# Side-chain replacements in a nanobody against a bacterial UPF0033 domain protein

The starting design is a 122-residue nanobody (VHH) modelled with all three CDR loops against a bacterial UPF0033 domain-containing protein.

Target: MTAQTDPQLDTANITPDYNLEIFGESCPYPAVATLEAMESLKKGEILEVVTDCGQSINNIPPDARNHGYTMLSIEQNGPHIRYLIRR

Starting design: EVQLVESGGGLVQPGGSLRLSCAASGFIFRRYPMGWFRQAPGQEREFVALIRRGYGITDYEDSAKGRFTISRDNAKNTVYLQMNSLKPEDTGVYFCAAALIISRYAEHYAYWGQGTQVTVSS

The two are predicted to dock like this:
């Protein structure tokens, strides 16, 4: 997956408030860590998540939707996937 | 039970050095960014330094740059703060803390140590 989840949303000017980096971990840890990190944010704050777990695409976006978070961007950059998620 | 235990504090003269250590247990240490905060009497806890997991990427408050070095040893579950060229303004209780996200804000840190006193006085 290489496209934004909402093509009308301009994510080029979005600076995340905080960062979560998850490398070298087995699934489902990236999704578990993402939900825990999002809980620590205030409403409207944006978390950047970068992981090398390709399977996270099956967990992180559905988890964000189920918790009422907004998925602003999903980008795959080689072995890494980058998510921008607003609380 | 998560525990963070700081050590290495003490009384030093201005210009002196101290090395703080923080031994961690009860969680998977390598997964957590670690930070040091300090608190002077009557003040809120202030960010001093953080280190990201796994790669040694660090961030410092402005007055600590060039004087303090945060490091970690994931095999020993320990984070360190080497403090050089100490100033009276550095006086306070130093706390080790752990958070999942990379942040300078104390409210994002889920686990905290009890603190170690650092006093810099002439």
């Amino acid at each position: 997956m290489t496209a934004q989840t909402d093509p009308q949303l301009d994510t080029a000017n979005i600076t995340p408030d905080y960062n979560l980096e998850i490398f070298g971990e087995s699934c489902p840890y990236p999704a578990v860590a993402t939900l825990e990190a999002m809980e620590s944010l205030k409403k409207g704050e944006i978390l950047e998540v970068v992981t090398d777990c390709g399977q996270s695409i099956n967990n992180i976006p559905p988890d964000a939707r189920n918790h009422g978070y907004t998925m602003l961007s999903i980008e795959q950059n080689g072995p890494h996937i980058r998510y921008l998620i607003r609380r | 039970e998560v525990q963070l235990v700081e050590s290495g504090g003490g009384l030093v003269q201005p210009g002196g050095s101290l090395r703080l250590s923080c031994a961690a247990s009860g969680f998977i240490f390598r997964r957590y960014p670690m930070g040091w905060f300090r608190q002077a009497p009557g003040q809120e806890r202030e960010f001093v330094a953080l280190i990201r997991r796994g790669y040694g990427i660090t961030d410092y408050e402005d007055s600590a740059k060039g004087r303090f070095t945060i490091s970690r040893d994931n095999a020993k579950n320990t984070v360190y703060l080497q403090m050089n060229s100490l100033k009276p303004e550095d006086t306070g209780v130093y706390f080790c803390a752990a958070a999942l996200i990379i942040s300078r804000y104390a409210e994002h840190y889920a686990y905290w140590g009890q603190g170690t006193q650092v006093t810099v006085s002439s």

Numbering is sequential along each chain, and residues are the binder's unless labelled as the target's. In CDR1, R30 and R31 form salt bridges with target E25. In CDR2, R52 and R53 engage target E21. CDR3 lies across a target strand (Y18, N19) and helix (E36, A37, S40). Every structure and binding outcome described here is computed, not measured.

## Design 1: R31I/I101H

All told, the R31I/I101H variant is predicted to bind more weakly than the start. Originally, R31 pairs with target E25 and lies against target Y29, while I101 meets target Y18 and A37. The variant has no reliable pose, and either the lost charge or the more polar histidine could be responsible.

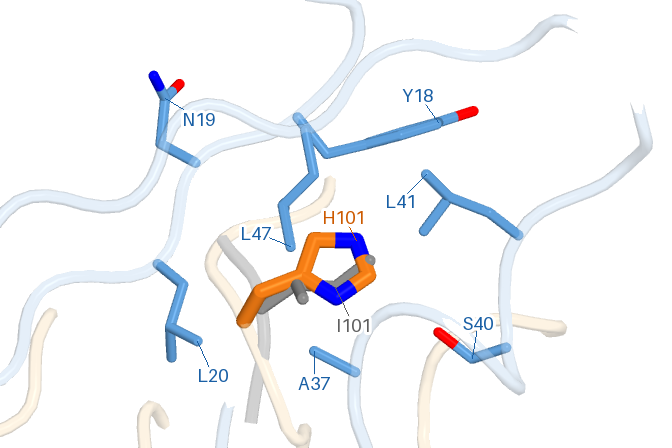
I101H, overlaid on the earlier pose near target Y18 and A37, with the old side chain gray, the new one orange and target residues blue. Throughout, dashed lines are the polar contacts of just the one model drawn; the discussion ignores those that don't recur across predictions.

## Design 2: R31H/E107D

R31H/E107D appears detrimental to predicted binding. A mostly neutral histidine is unlikely to keep the salt bridge to target E25, whereas E107 in CDR3 only grazes target K42. That suggests position 31 matters more, but the pose is uncertain and the replacements come together.

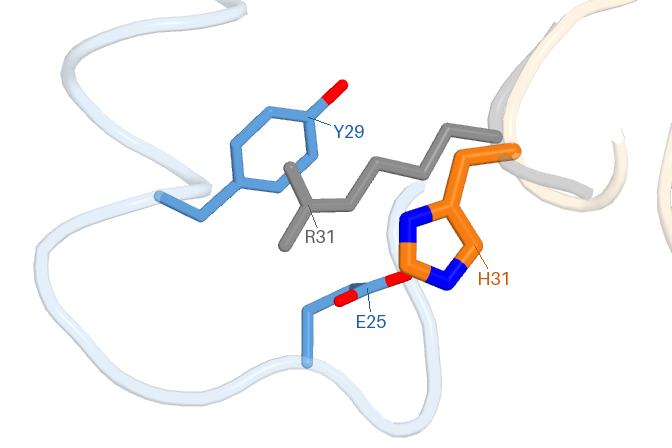
R31H, overlaid on the earlier pose beside target E25 and Y29.

## Design 3: H108K

H108K makes predicted binding weaker. The H108 ring in CDR3 rests against target Y18 and S40. A flexible, charged lysine may fit there less well, although the variant cannot be placed reliably.

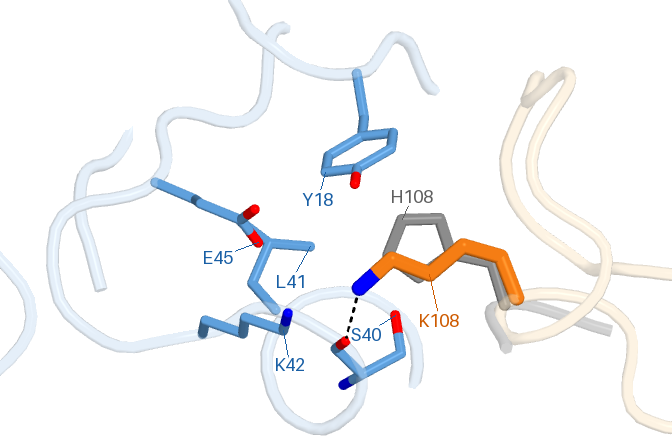
H108K near target Y18, S40 and K42.

## Design 4: I102T/H108N

Relative to the start, which remains the current lead, I102T/H108N reduces computed binding. I102 in CDR3 pairs its backbone with that of target N19 and leans on target E21. Smaller polar side chains here and at position 108 may sacrifice packing, but no dependable pose confirms this.

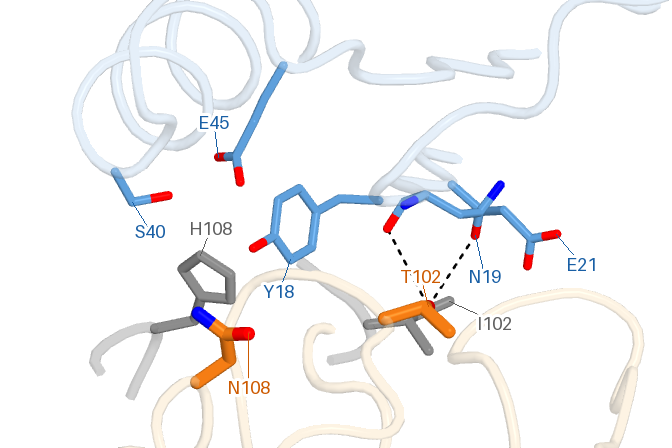
I102T/H108N with target Y18, N19, E21 and S40.

## Design 5: R53N

For R53N, the predicted verdict is strong stabilization of binding. Asparagine keeps the hydrogen bond from this CDR2 position to the backbone of target E21. Elsewhere, Y55 gains contact with target F23 and H80, and L100 with target L20. A shorter, neutral residue may let this arginine-rich surface seat better. This design becomes the current lead.

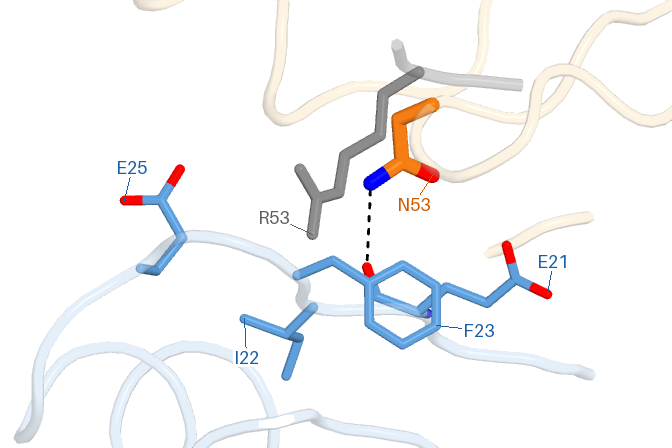
R53N beside target E21 and F23.

## Design 6: N53S/G54S

Overall, N53S/G54S is predicted to bind more weakly than the current lead. S53 loses the hydrogen bond to target E21, perhaps for lack of reach. S54 gains contact with target F23, but L100 parts from target A37. Losing glycine's flexibility could also contribute.

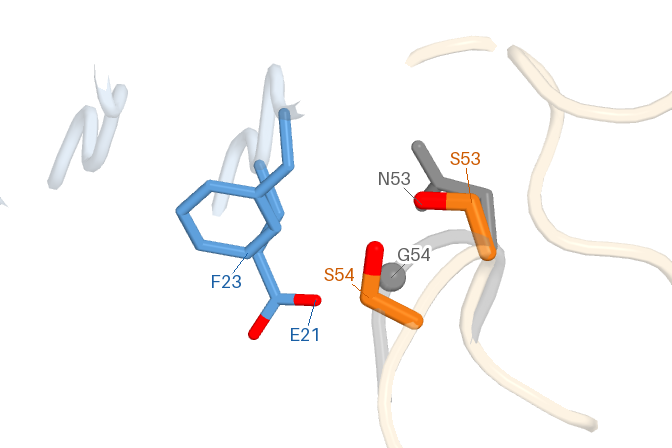
N53S/G54S beside target E21 and F23.

## Design 7: L100A/E107W

L100A/E107W appears highly detrimental to modelled binding. In the current lead, L100 of CDR3 covers target L20, A33, E36 and A37, a largely nonpolar patch that alanine is probably too small to fill. Tryptophan also adds bulk near target K42, and without a trustworthy pose either explanation remains tentative.

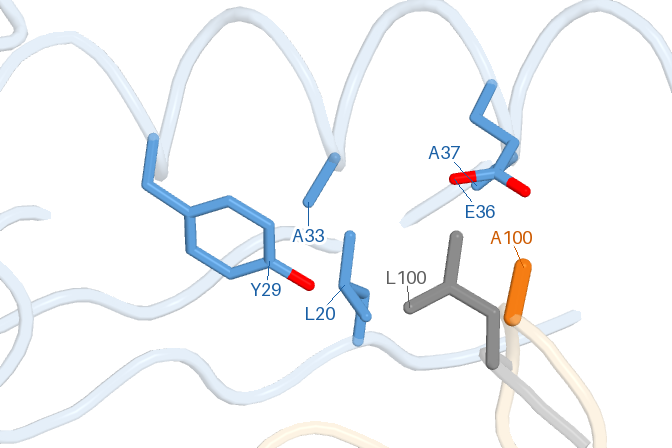
L100A with target L20, A33, E36 and A37.

## Design 8: I101V

I101V makes predicted binding much weaker. Valine still meets target Y18 and A37 and adds target L47, but neighbouring L100 loses target L20, A33 and A37. The shorter side chain may shift CDR3, though these contacts do not fully explain so large a penalty.

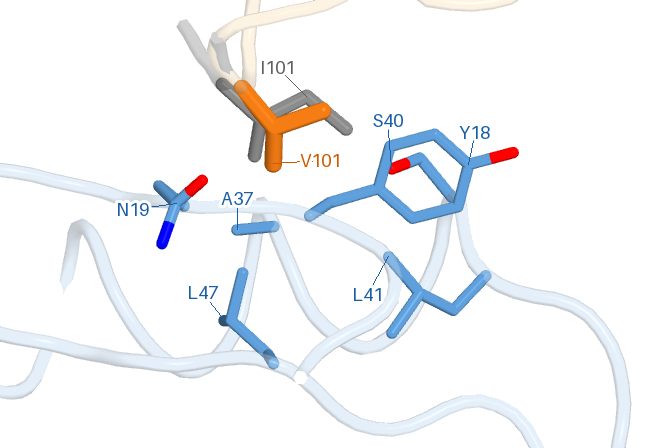
I101V among target Y18, A37 and L47.

## Design 9: R31H

Relative to the current lead, R31H greatly reduces computed binding. No reliable pose emerges. As a lone replacement, it suggests that arginine's charge and reach matter for pairing with target E25 while lying against target Y29.

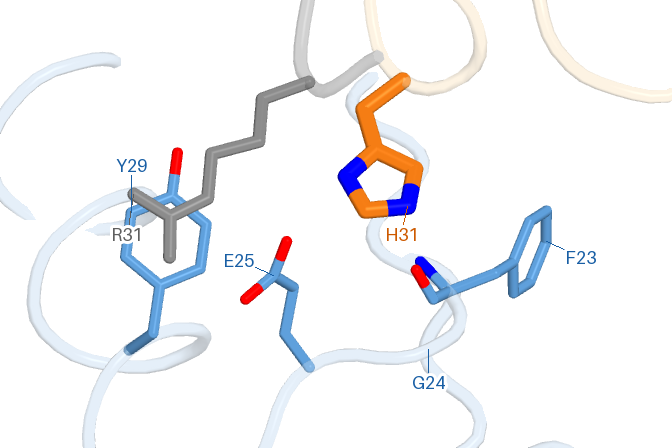
R31H near target E25 and Y29.

## Design 10: R31H/I102T

For R31H/I102T, the predicted verdict is strong destabilization of binding. H31 hydrogen-bonds to target E25 and Y29 but forms no salt bridge. T102 keeps the backbone pairing with target N19 and loses contact with target E21. New contacts from R52 to target N19 and G54 to target E21 apparently cannot compensate.

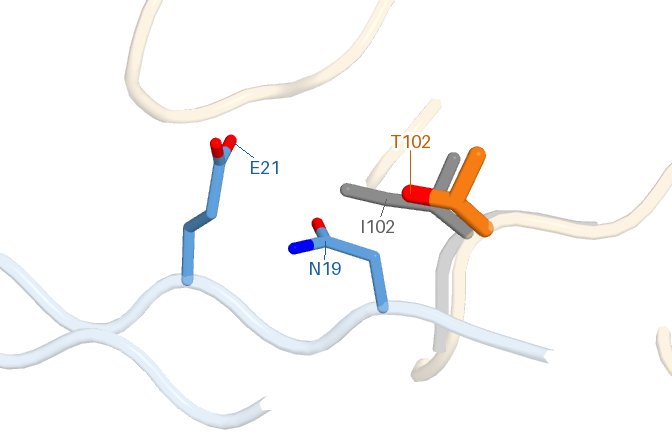
I102T beside target N19 and E21.

## Design 11: Y55V

All told, the Y55V variant is expected to bind far more weakly. Y55 in CDR2 lies against target F23 and H80 and hydrogen-bonds to the latter. Valine makes no persistent contact, so it seems to surrender these interactions with nothing in return.

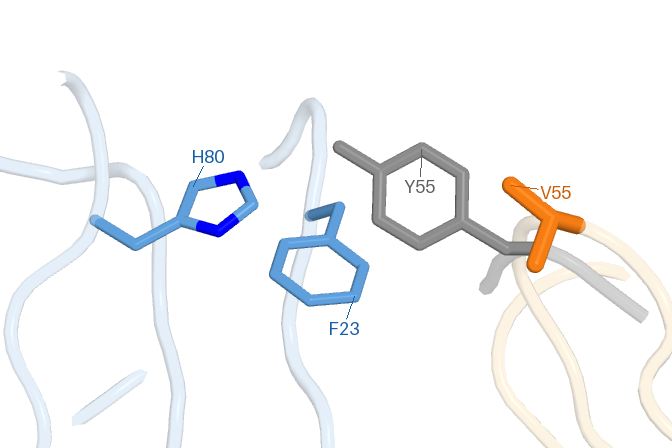
Y55V near target F23 and H80.

## Design 12: H108N

H108N appears highly detrimental to predicted binding. Both side chains touch target Y18, so the contacts leave the result unexplained. Histidine's ring may simply match the tyrosine better than a small amide does.

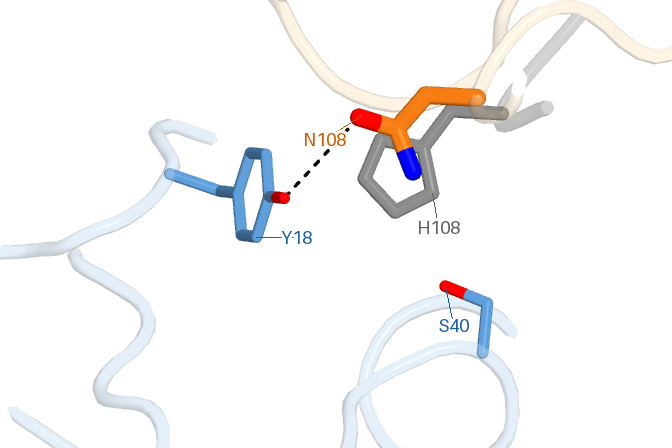
H108N beside target Y18 and S40.

## Design 13: N53H/I101A

N53H/I101A makes modelled binding much weaker. Histidine adds bulk where N53 bonds to the backbone of target E21, and alanine removes most of the side chain that meets target Y18 and A37. Either could matter, and the variant's placement is uncertain.

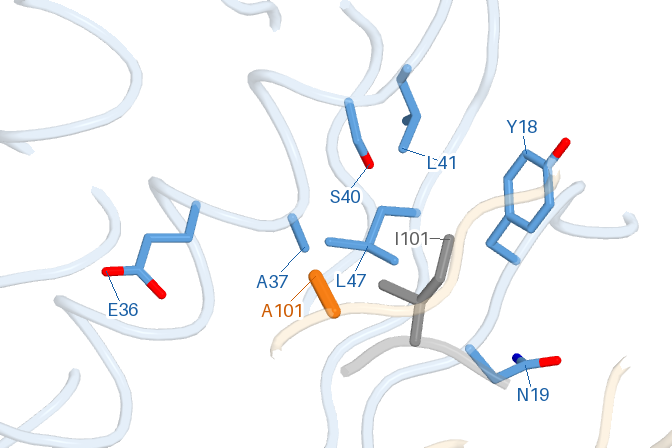
I101A among target Y18, A37 and L47.

## Design 14: H108W

Against the current lead, H108W greatly reduces predicted binding. The variant has no dependable pose. An aromatic ring alone therefore seems insufficient beside target Y18, where tryptophan may be too large.

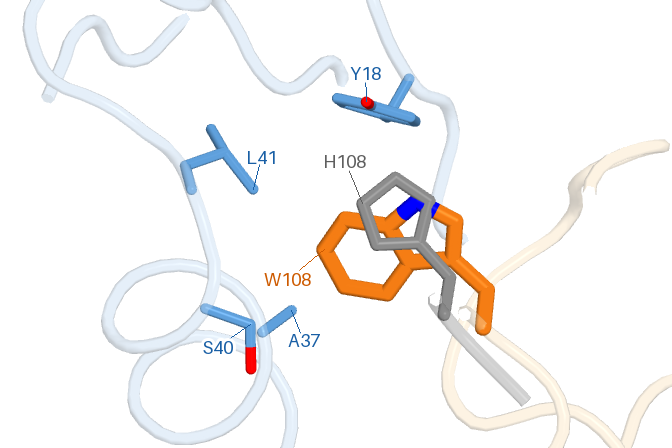
H108W near target Y18, A37 and S40.

## Design 15: Y55S/Y105N

For Y55S/Y105N, the predicted verdict is strong stabilization of binding. S55 gives up target F23 and H80 and hydrogen-bonds to target E21 through both backbone and side chain. G54 also bonds to that glutamate, and R52 packs against it. Unlike valine, serine offers a hydroxyl, which may help CDR2 close around the carboxylate.

In CDR3, N105 largely withdraws from target Y18, while H108 gains a hydrogen bond to the backbone of target S40. Neither replacement is tested alone, and both pass into the current lead alongside R53N.

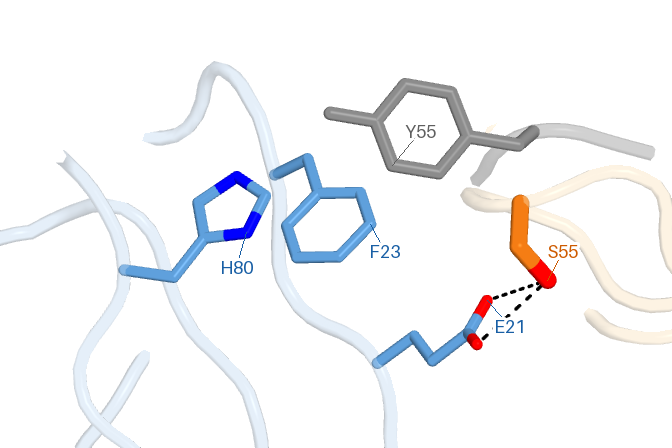
Y55S with target E21, F23 and H80.

## Design 16: S55N/S103F

Overall, S55N/S103F is predicted to bind far more weakly than the current lead. Asparagine may disturb the hydrogen bonds to target E21, and phenylalanine may crowd target Y18, which the small S103 of CDR3 already touches. No reliable pose distinguishes these possibilities.

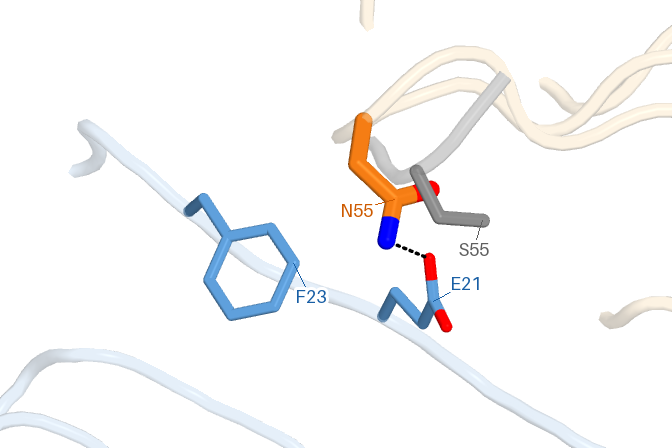
S55N beside target E21 and F23.

## Design 17: G54R/S55A

G54R/S55A appears highly detrimental to computed binding. R54 gains a salt bridge with target E21 and contact with target F23, but the hydrogen bonds that G54 and S55 made to the glutamate disappear. An extra charge pair seems a poor substitute for that compact network.

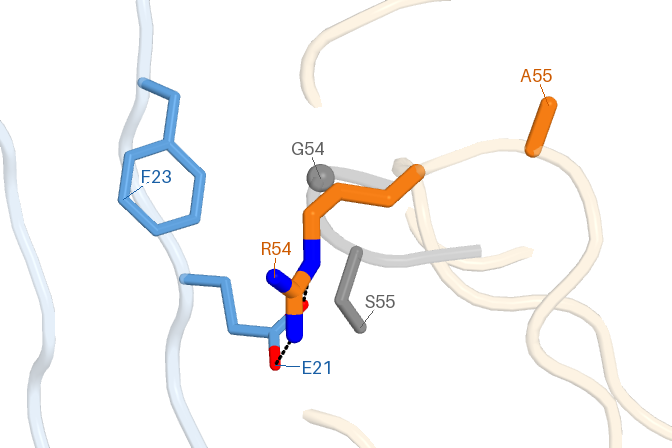
G54R/S55A beside target E21 and F23.

## Design 18: R31H/I102T

On the current lead, R31H/I102T makes predicted binding much weaker. H31 again trades the salt bridge for hydrogen bonds to target E25 and Y29. T102 adds a hydrogen bond to target N19 but leaves target E21, and H108 loses its bond to target S40. Given design 9, R31H may suffice to explain the decline.

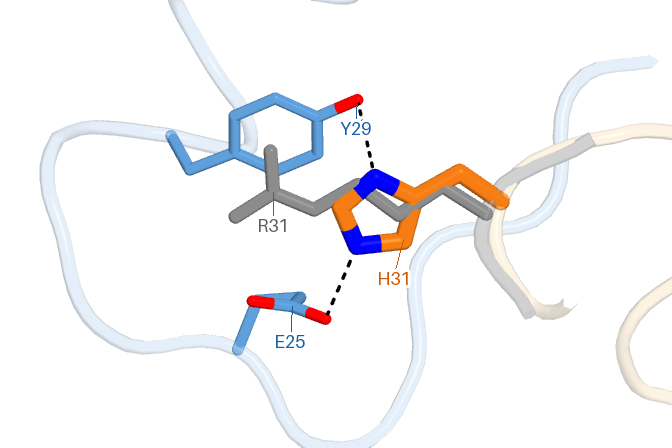
R31H beside target E25 and Y29.

## Design 19: P33V/I102N

Relative to the current lead, P33V/I102N improves predicted binding. N102 leaves target E21 but keeps the backbone pairing with target N19, adds a hydrogen bond to that residue's backbone and touches target Y18. An amide plausibly suits this exposed strand edge.

Binder position 33 in CDR1 has no lasting target contact before or after, but valine could act through loop shape, so the credit cannot be assigned. The gain comes even though L100 loses target L20, A33 and A37. Both replacements are kept.

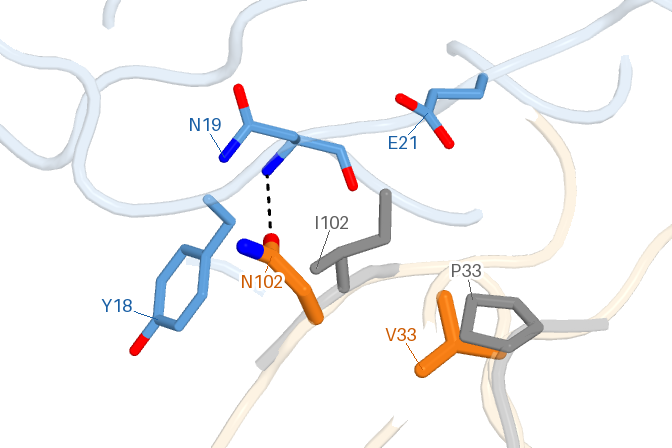
P33V/I102N with target Y18, N19 and E21.

## The combined design: P33V/R53N/Y55S/I102N/Y105N

Design 19 is the best overall. Its interface is modelled with confidence, and it is predicted to bind far better than the start.

Final design: EVQLVESGGGLVQPGGSLRLSCAASGFIFRRYVMGWFRQAPGQEREFVALIRNGSGITDYEDSAKGRFTISRDNAKNTVYLQMNSLKPEDTGVYFCAAALINSRNAEHYAYWGQGTQVTVSS

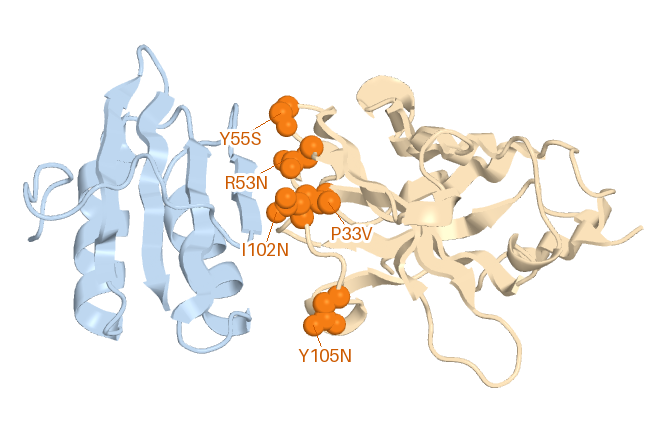
The whole final complex, with the target pale blue, the binder pale orange and side chains that differ from the start as orange spheres.

## What this target wants from a binder

In CDR1, the predictions favor long, positive side chains at target E25, supplied by R31 and the untested R30. In CDR2, they favor R52 followed by compact hydrogen-bonding residues, N53, G54 and S55, around target E21. In CDR3, they favor isoleucine at 101 and histidine at 108 against target Y18. The best design also has leucine at 100 against the target helix, an amide at 102 along target N19 and a small serine at 103, though the evidence for these comes only from paired replacements.

The predictions argue against histidine at 31, valine at 55, a shorter side chain at 101, and lysine, asparagine or tryptophan at 108. They also disfavor trading the CDR2 hydrogen bonds to target E21 for another salt bridge.